# Nanobody mutations against a Tox-ART-HYD1 domain-containing protein

A tryptophan at the very end of the target chain marks a binding site otherwise made of helical surfaces and loops. The target is a Tox-ART-HYD1 domain-containing protein from Littorina saxatilis, possibly a single domain of it, and the binder is a 116-residue nanobody. However plausible they look, all structures and binding effects here are computed, not measured.

Target sequence: MTVSFFHYTSVSGLRQIISSGRINESSHGNNHAHFGEGTYGTSLSPDEGRGEIARNNWGKHGKYYIRNGKMAMAIEVKIPSDKVKRANHRGRDILVHEGPVKLSDYTYTEWTVPATDYSAYFSDSDDDGADLFDLLSIW

Starting nanobody: EVQLVESGGGLVQAGGSLRLSCAASGSISDPLLTGWYRQAPGKQRVVVASIFPNGDTIYSNSVKGRFTISRDNAKNTVYLQMNSLKPEDTAVYYCWLLGEDFKLYWGQGTQVTVSS

Backbone model:
């Protein structure tokens, strides 16, 4: 069985992924990857809307990622379910693939993520403080 | 390949100011995100400040109003202006950078010591 693994990124980020043929790991041998080394994604599809997805990926900091183009594009990769682990964190939808995701290994689809109103997903209180996990966890 | 070098740390009395710099060198276009974290002895790392390409900034509550992050793209340098320093700000300060290659780069750190 396969799962849809969505990786959200900028226009330039998707261009780099296609050019290199891979989605890179979030970290390389350091402890800053909260769920270990691997390539991070989500099962949330673009029809969930930019607000929902950005809140899932970066928590209270998600609106800054939207404003900086990190929700413009997505790549959907069909990955065997035994090669993807679901990480348990704060009720969020987080998928982890061991090693980089090589596009030659899987079927994939490129998406333009529709611009949607995300204001309801973030409040002024979300600007209070910084959370290292949310800031760097999925990208 | 990106290398980050922090500077500007030192010993300062409470109420004083310091300005940290983080110079990036190597194969850089514009960084996707830059920031600072700090780590005091025996404590976990905490985010201090971050700056996005469009100029948006995020601060931890403990430094908001006292610290200012800024960037000089011509010099590939990120700054942390630290005012009204407190002994609780004593830590090693590290800059970090998320490059266009989606790799996370770290500096070696600079010590800030705030005496009472």
């Amino acid at each position: 069985m396969t799962v849809s693994f969505f990786h959200y990124t900028s226009v330039s980020g998707l261009r780099q992924i296609i050019s290199s043929g891979r989605i890179n790991e979030s970290s390389h041998g350091n402890n800053h990857a909260h769920f270990g080394e691997g390539t991070y994604g989500t099962s949330l599809s673009p029809d969930e809307g930019r607000g929902e997805i950005a809140r899932n990926n970066w928590g209270k900091h998600g609106k800054y990622y939207i404003r900086n183009g990190k929700m413009a594009m997505a790549i959907e990769v069909k990955i065997p379910s035994d090669k993807v682990k679901r990480a348990n964190h704060r009720g969020r939808d987080i998928l982890v693939h061991e090693g980089p995701v090589k596009l030659s290994d899987y079927t994939y689809t490129e998406w333009t993520v529709p611009a949607t109103d995300y204001s309801a997903y973030f409040s002024d209180s979300d600007d209070d403080g910084a959370d290292l996990f949310d800031l760097l966890s999925i990208w | 390949e990106v290398q980050l070098v922090e500077s500007g740390g030192g010993l300062v009395q409470a109420g004083g100011s310091l300005r940290l710099s983080c110079a990036a060198s190597g194969s850089i276009s514009d960084p996707l995100l830059t920031g600072w974290y700090r780590q005091a002895p025996g404590k976990q790392r905490v985010v201090v400040a971050s700056i996005f390409p469009n100029g948006d900034t995020i601060y931890s509550n403990s430094v908001k109003g006292r610290f200012t992050i800024s960037r000089d793209n011509a010099k590939n340098t990120v700054y942390l202006q630290m005012n009204s320093l407190k002994p609780e700000d004593t830590a090693v300060y590290y800059c970090w950078l998320l490059g266009e290659d989606f790799k996370l780069y770290w500096g070696q750190g600079t010590q800030v010591t705030v005496s009472s």

Residues are numbered sequentially along each chain, not by an antibody scheme. Each variant is built on and compared with the template, meaning the best design so far.

## L104→A

L104, in the nanobody's CDR3, only grazes target L136. With alanine in its place, computed binding goes down sharply.

The variant has no reliably modelled binding position, and so faint a contact does not explain the loss. The leucine may support the shape of CDR3. The starting design remains the template.

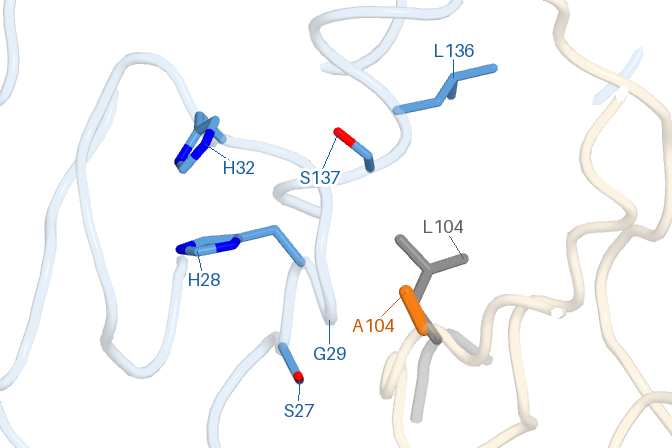
L104→A near target S27, H28, G29, H32, L136 and S137, with the old side chain in gray, the new one in orange and target residues in blue. Dashes in these pictures mark polar contacts in a single prediction; some don't hold up in repeat predictions, and the text doesn't count them.

## L32→F / D56→E

L32 in CDR1 makes marginal contact with target K70, while D56 in CDR2 rests against target Y64 and forms a salt bridge with R67. Together, the mutations are predicted to stabilize the complex greatly, and both enter the template.

F32 lies against target Y65, N68 and K70, E56 keeps the aspartate's partners, and framework W106 gains contact with target L136. The aromatic ring plausibly covers surface that leucine leaves open, but the gain cannot be assigned to either mutation alone.

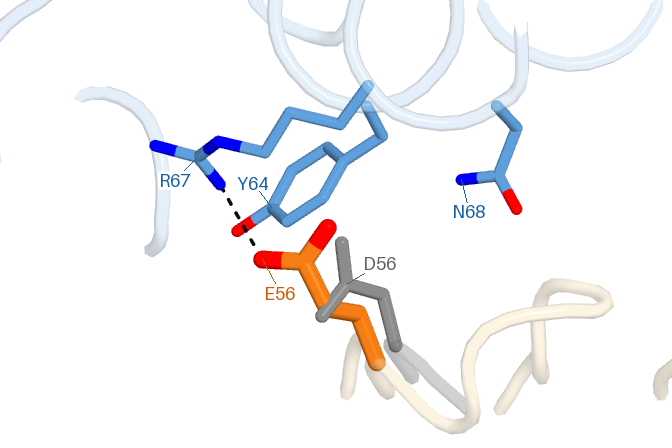
D56→E with target Y64, R67 and N68.

## S50→A

S50 in CDR2 sits just within reach of target L135. Removing its hydroxyl is predicted to be neutral, so the template keeps serine.

Alanine meets target L135 just as lightly. Elsewhere, nanobody L104 picks up target H32 as W106 loses target L136. The hydroxyl appears to contribute little.

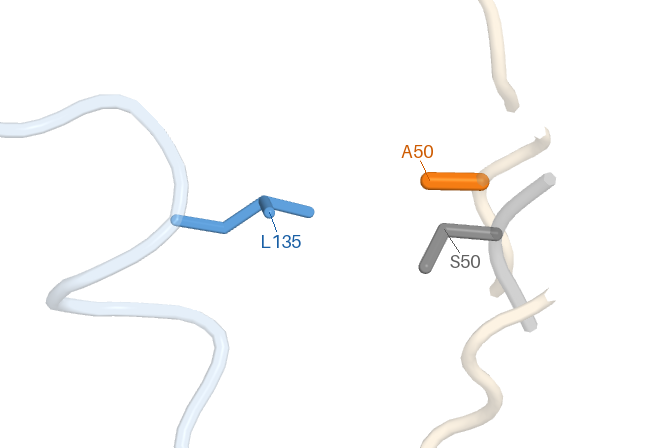
S50→A beside target L135.

## P53→Q

P53 in CDR2 leans on target N68. Computed binding is essentially unchanged with glutamine, and the mutation is not carried forward.

Q53 makes a backbone hydrogen bond to target N68. In CDR3, E100 loses its salt bridge with target K70, and F102 parts from target W139. These changes may offset one another, or each may matter little.

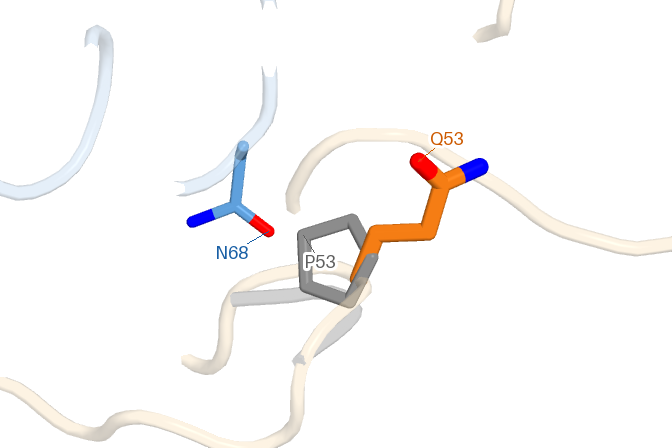
P53→Q beside target N68.

## I58→D

I58 in CDR2 nestles among target H61, Y64 and A130. Aspartate here is predicted to be strongly deleterious, and isoleucine stays.

No dependable arrangement of the complex emerges, so the new contacts are unknown. A likely cause is that a carboxylate is costly to strip of water and cannot replace a branched hydrocarbon against rings and a methyl group.

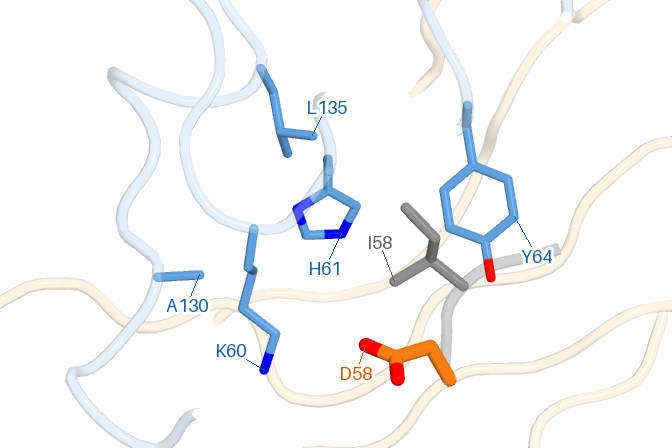
I58→D with target K60, H61, Y64, A130 and L135.

## L33→F / L104→F

In the template, L33 in CDR1 contacts target L135, and L104 in CDR3 rests on target L136. The double mutation is predicted to destabilize the complex, so both leucines remain.

F104 still meets target L136, but F33 only brushes target Y65 and L135. The neighbouring nanobody residue F32 loses target Y65, N68 and K70. Added bulk may push CDR1 out of place, though the effects of the two mutations cannot be separated.

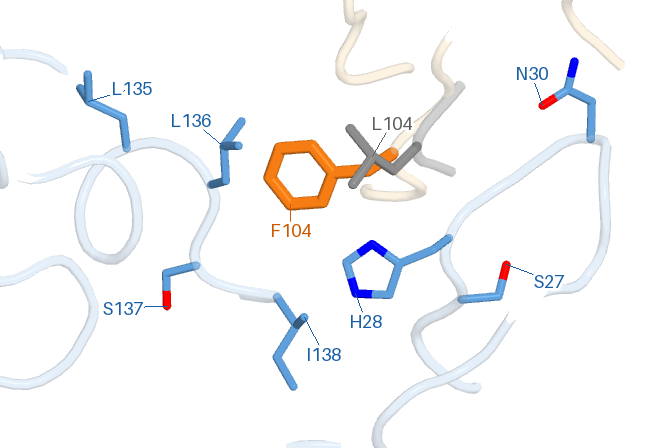
L104→F with target S27, H28, N30, L135, L136, S137 and I138.

## S50→G

This mutation removes the side chain of CDR2 residue S50, which lightly touches target L135. Computed binding holds about level, and the template is unchanged.

Glycine has no persistent target contact. Framework V47 gains target L136, and framework N61 settles against target G129 with a hydrogen bond between their backbones. Nanobody V47 and I58 both lose target A130. As with alanine, the interface seems able to do without the serine side chain.

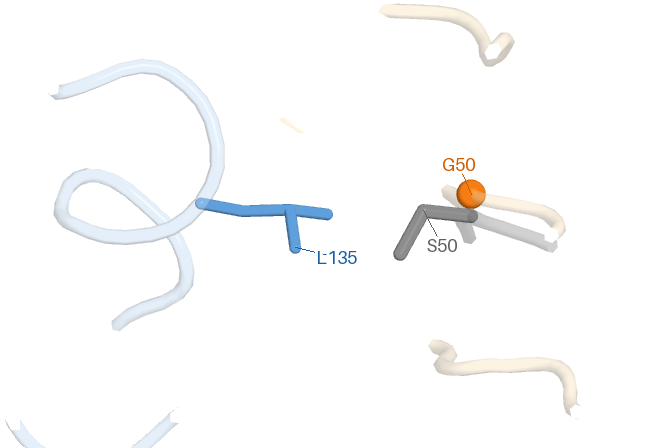
S50→G beside target L135.

## N54→T

N54 in CDR2 lies against target N68 and hydrogen-bonds to it through both backbone and side chain. Threonine brings computed binding down and is not adopted.

T54 keeps the hydrogen bonds but loses the close packing on target N68, as does nanobody P53, while I58 loses target A130. New contacts from nanobody Y59, S60 and N61 to the target's D128–A130 loop do not compensate. Threonine branches close to the backbone and may fit this turn less well, suggesting that shape matters even when hydrogen bonds survive.

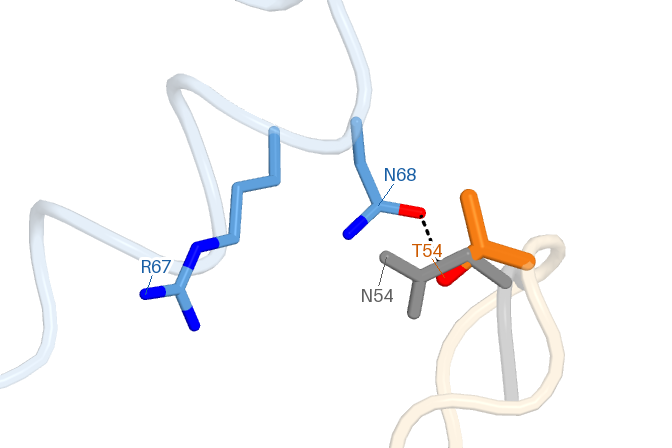
N54→T with target R67 and N68.

## F32→I

F32 in CDR1 spans target Y65, N68 and K70. The change to isoleucine is predicted to be deleterious, and the template retains phenylalanine.

I32 reaches target Y65 and K70 but not N68. Nanobody W106 also loses target L136, while L104 gains target H32. Since both side chains are hydrophobic, the ring's advantage probably lies in its reach and flat face.

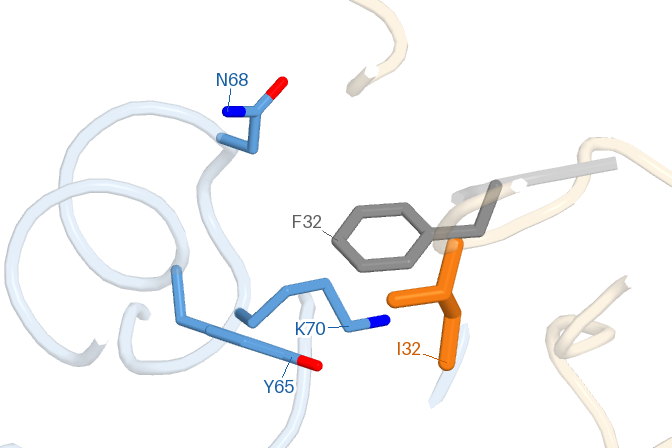
F32→I with target Y65, N68 and K70.

## F102→N

F102 in CDR3 contacts target H7, K70 and the terminal W139. Computed binding goes up with asparagine, and this variant becomes the template.

N102 stays against target W139 and hydrogen-bonds to its backbone, giving up H7 and K70. The gain may come from removing a bulky ring from a partly polar spot, and need not depend on the new hydrogen bond.

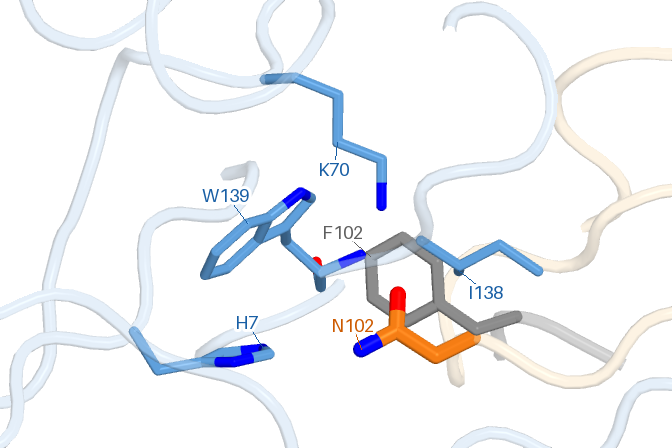
F102→N with target H7, K70, I138 and W139.

## N102→G

N102 now touches target W139 and bonds to its backbone. Glycine at this CDR3 position is predicted to be neutral, leaving asparagine in the template.

G102 loses target W139 and merely skims target S27, while framework N61 gains contact with target D128. That glycine does about as well suggests the earlier benefit comes mainly from removing phenylalanine.

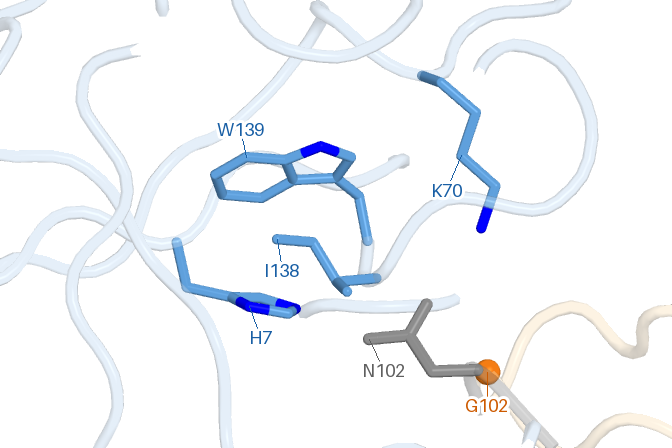
N102→G with target H7, K70, I138 and W139.

## D30→S

D30 in CDR1 hydrogen-bonds to target S12 and Q16. Serine makes no appreciable difference to computed binding, and the template keeps aspartate.

S30 has no lasting contact with the target. The lost hydrogen bonds are probably worth little because water can satisfy the same polar groups.

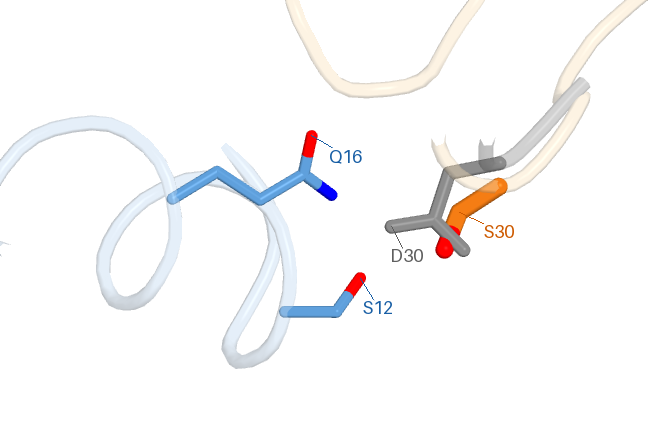
D30→S with target S12 and Q16.

## D101→P

D101 in CDR3 has only glancing contact with target Q16 and N24. Proline is predicted to be beneficial and joins the template.

P101 fits against G13, Q16 and I17 on a target helix, and its backbone hydrogen-bonds to target K70. Nanobody L104 gains a backbone hydrogen bond to target S27, while N102 no longer rests on target W139. A helical glycine leaves room for a neighbour, and the compact proline ring plausibly fills that space while stiffening CDR3.

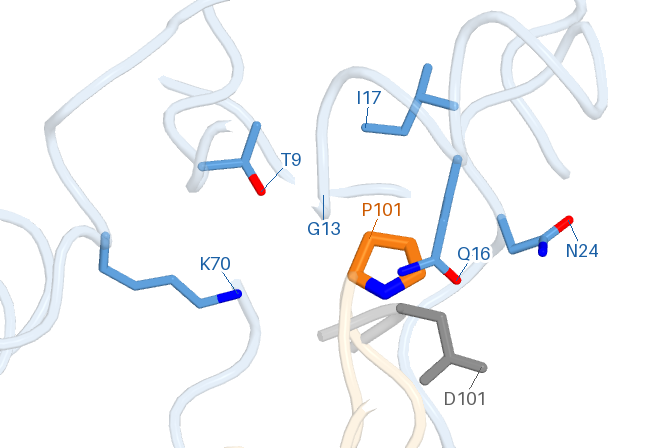
D101→P with target T9, G13, Q16, I17, N24 and K70.

## F52→T / K103→Q

F52 in CDR2 sits against target Y64, Y65 and N68, whereas K103 in CDR3 scarcely reaches target S27. Computed binding goes down steeply with the pair, and neither mutation is kept.

T52 only grazes target Y64 and N68, and Q103 is similarly loose against target N24 and S27. Despite some new contacts elsewhere, nanobody I58 loses target A130, N61 its hydrogen bond to target G129, and P101 its contact with target Q16. Lost aromatic packing is the likelier cause, but a contribution from K103→Q cannot be excluded.

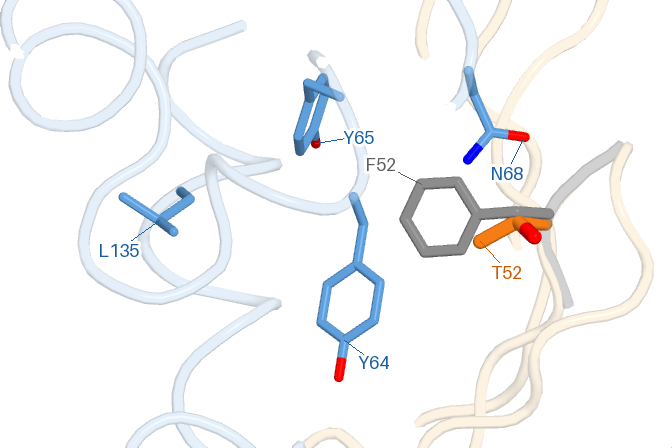
F52→T with target Y64, Y65, N68 and L135.

## F52→W

Here F52, which contacts target Y64, Y65 and N68, changes alone. Tryptophan is predicted to destabilize the complex, so phenylalanine stays.

W52 keeps those partners and adds target L135. However, nanobody N54 loses its side-chain hydrogen bond to target N68, and V47 and I58 lose target A130. The larger ring seems to gain its extra contact by displacing its neighbours.

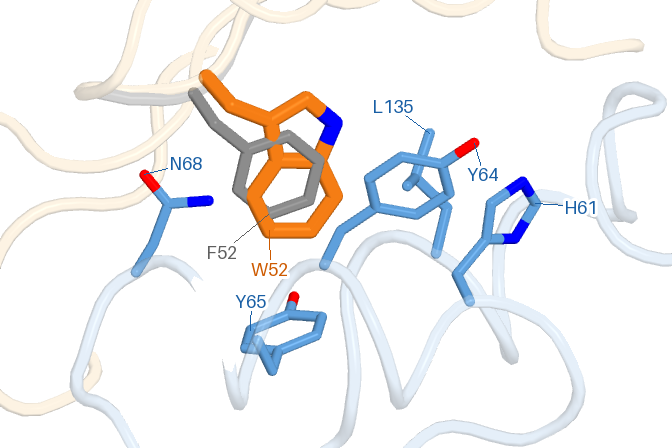
F52→W with target H61, Y64, Y65, N68 and L135.

## L32→F / D56→E / D101→P / F102→N

The best design overall carries these four mutations. Its computed binding is far above that of the starting nanobody, and its interface is modelled with confidence.

Final nanobody: EVQLVESGGGLVQAGGSLRLSCAASGSISDPFLTGWYRQAPGKQRVVVASIFPNGETIYSNSVKGRFTISRDNAKNTVYLQMNSLKPEDTAVYYCWLLGEPNKLYWGQGTQVTVSS

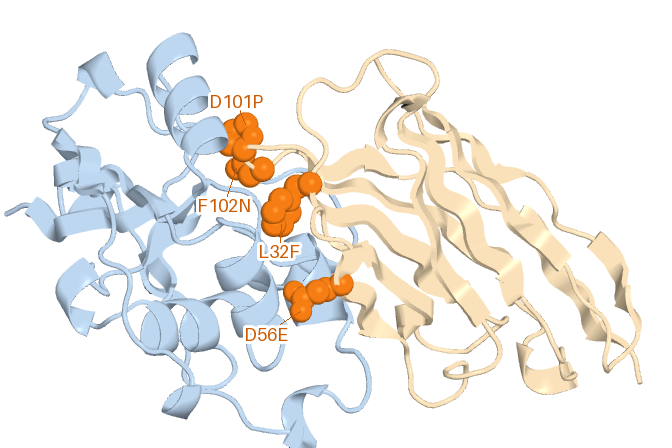
The final complex, with the target in pale blue, the nanobody in pale orange and the side chains that differ from the start as orange spheres.

The predictions favor a binder that closely covers the target helix bearing Y64, Y65 and N68. That calls for phenylalanine at nanobody positions 32 and 52, asparagine at 54 and a hydrophobic side chain such as isoleucine at 58, with an acidic residue at 56 facing target R67. Alongside, nanobody V47 and W96 provide nonpolar contact with target L132, L135 and L136, though neither position is varied here.

In CDR3, the predictions favor proline at 101 against target G13, Q16 and I17, a small or polar residue at 102, and leucine at 104, while E100 pairs with target K70. Nanobody positions 30, 50 and 53 tolerate the substitutions tried. The changes to avoid are a negative charge at 58, the β-branched replacements at 32 and 54, tryptophan at 52, alanine at 104, and the pairs L33→F / L104→F and F52→T / K103→Q.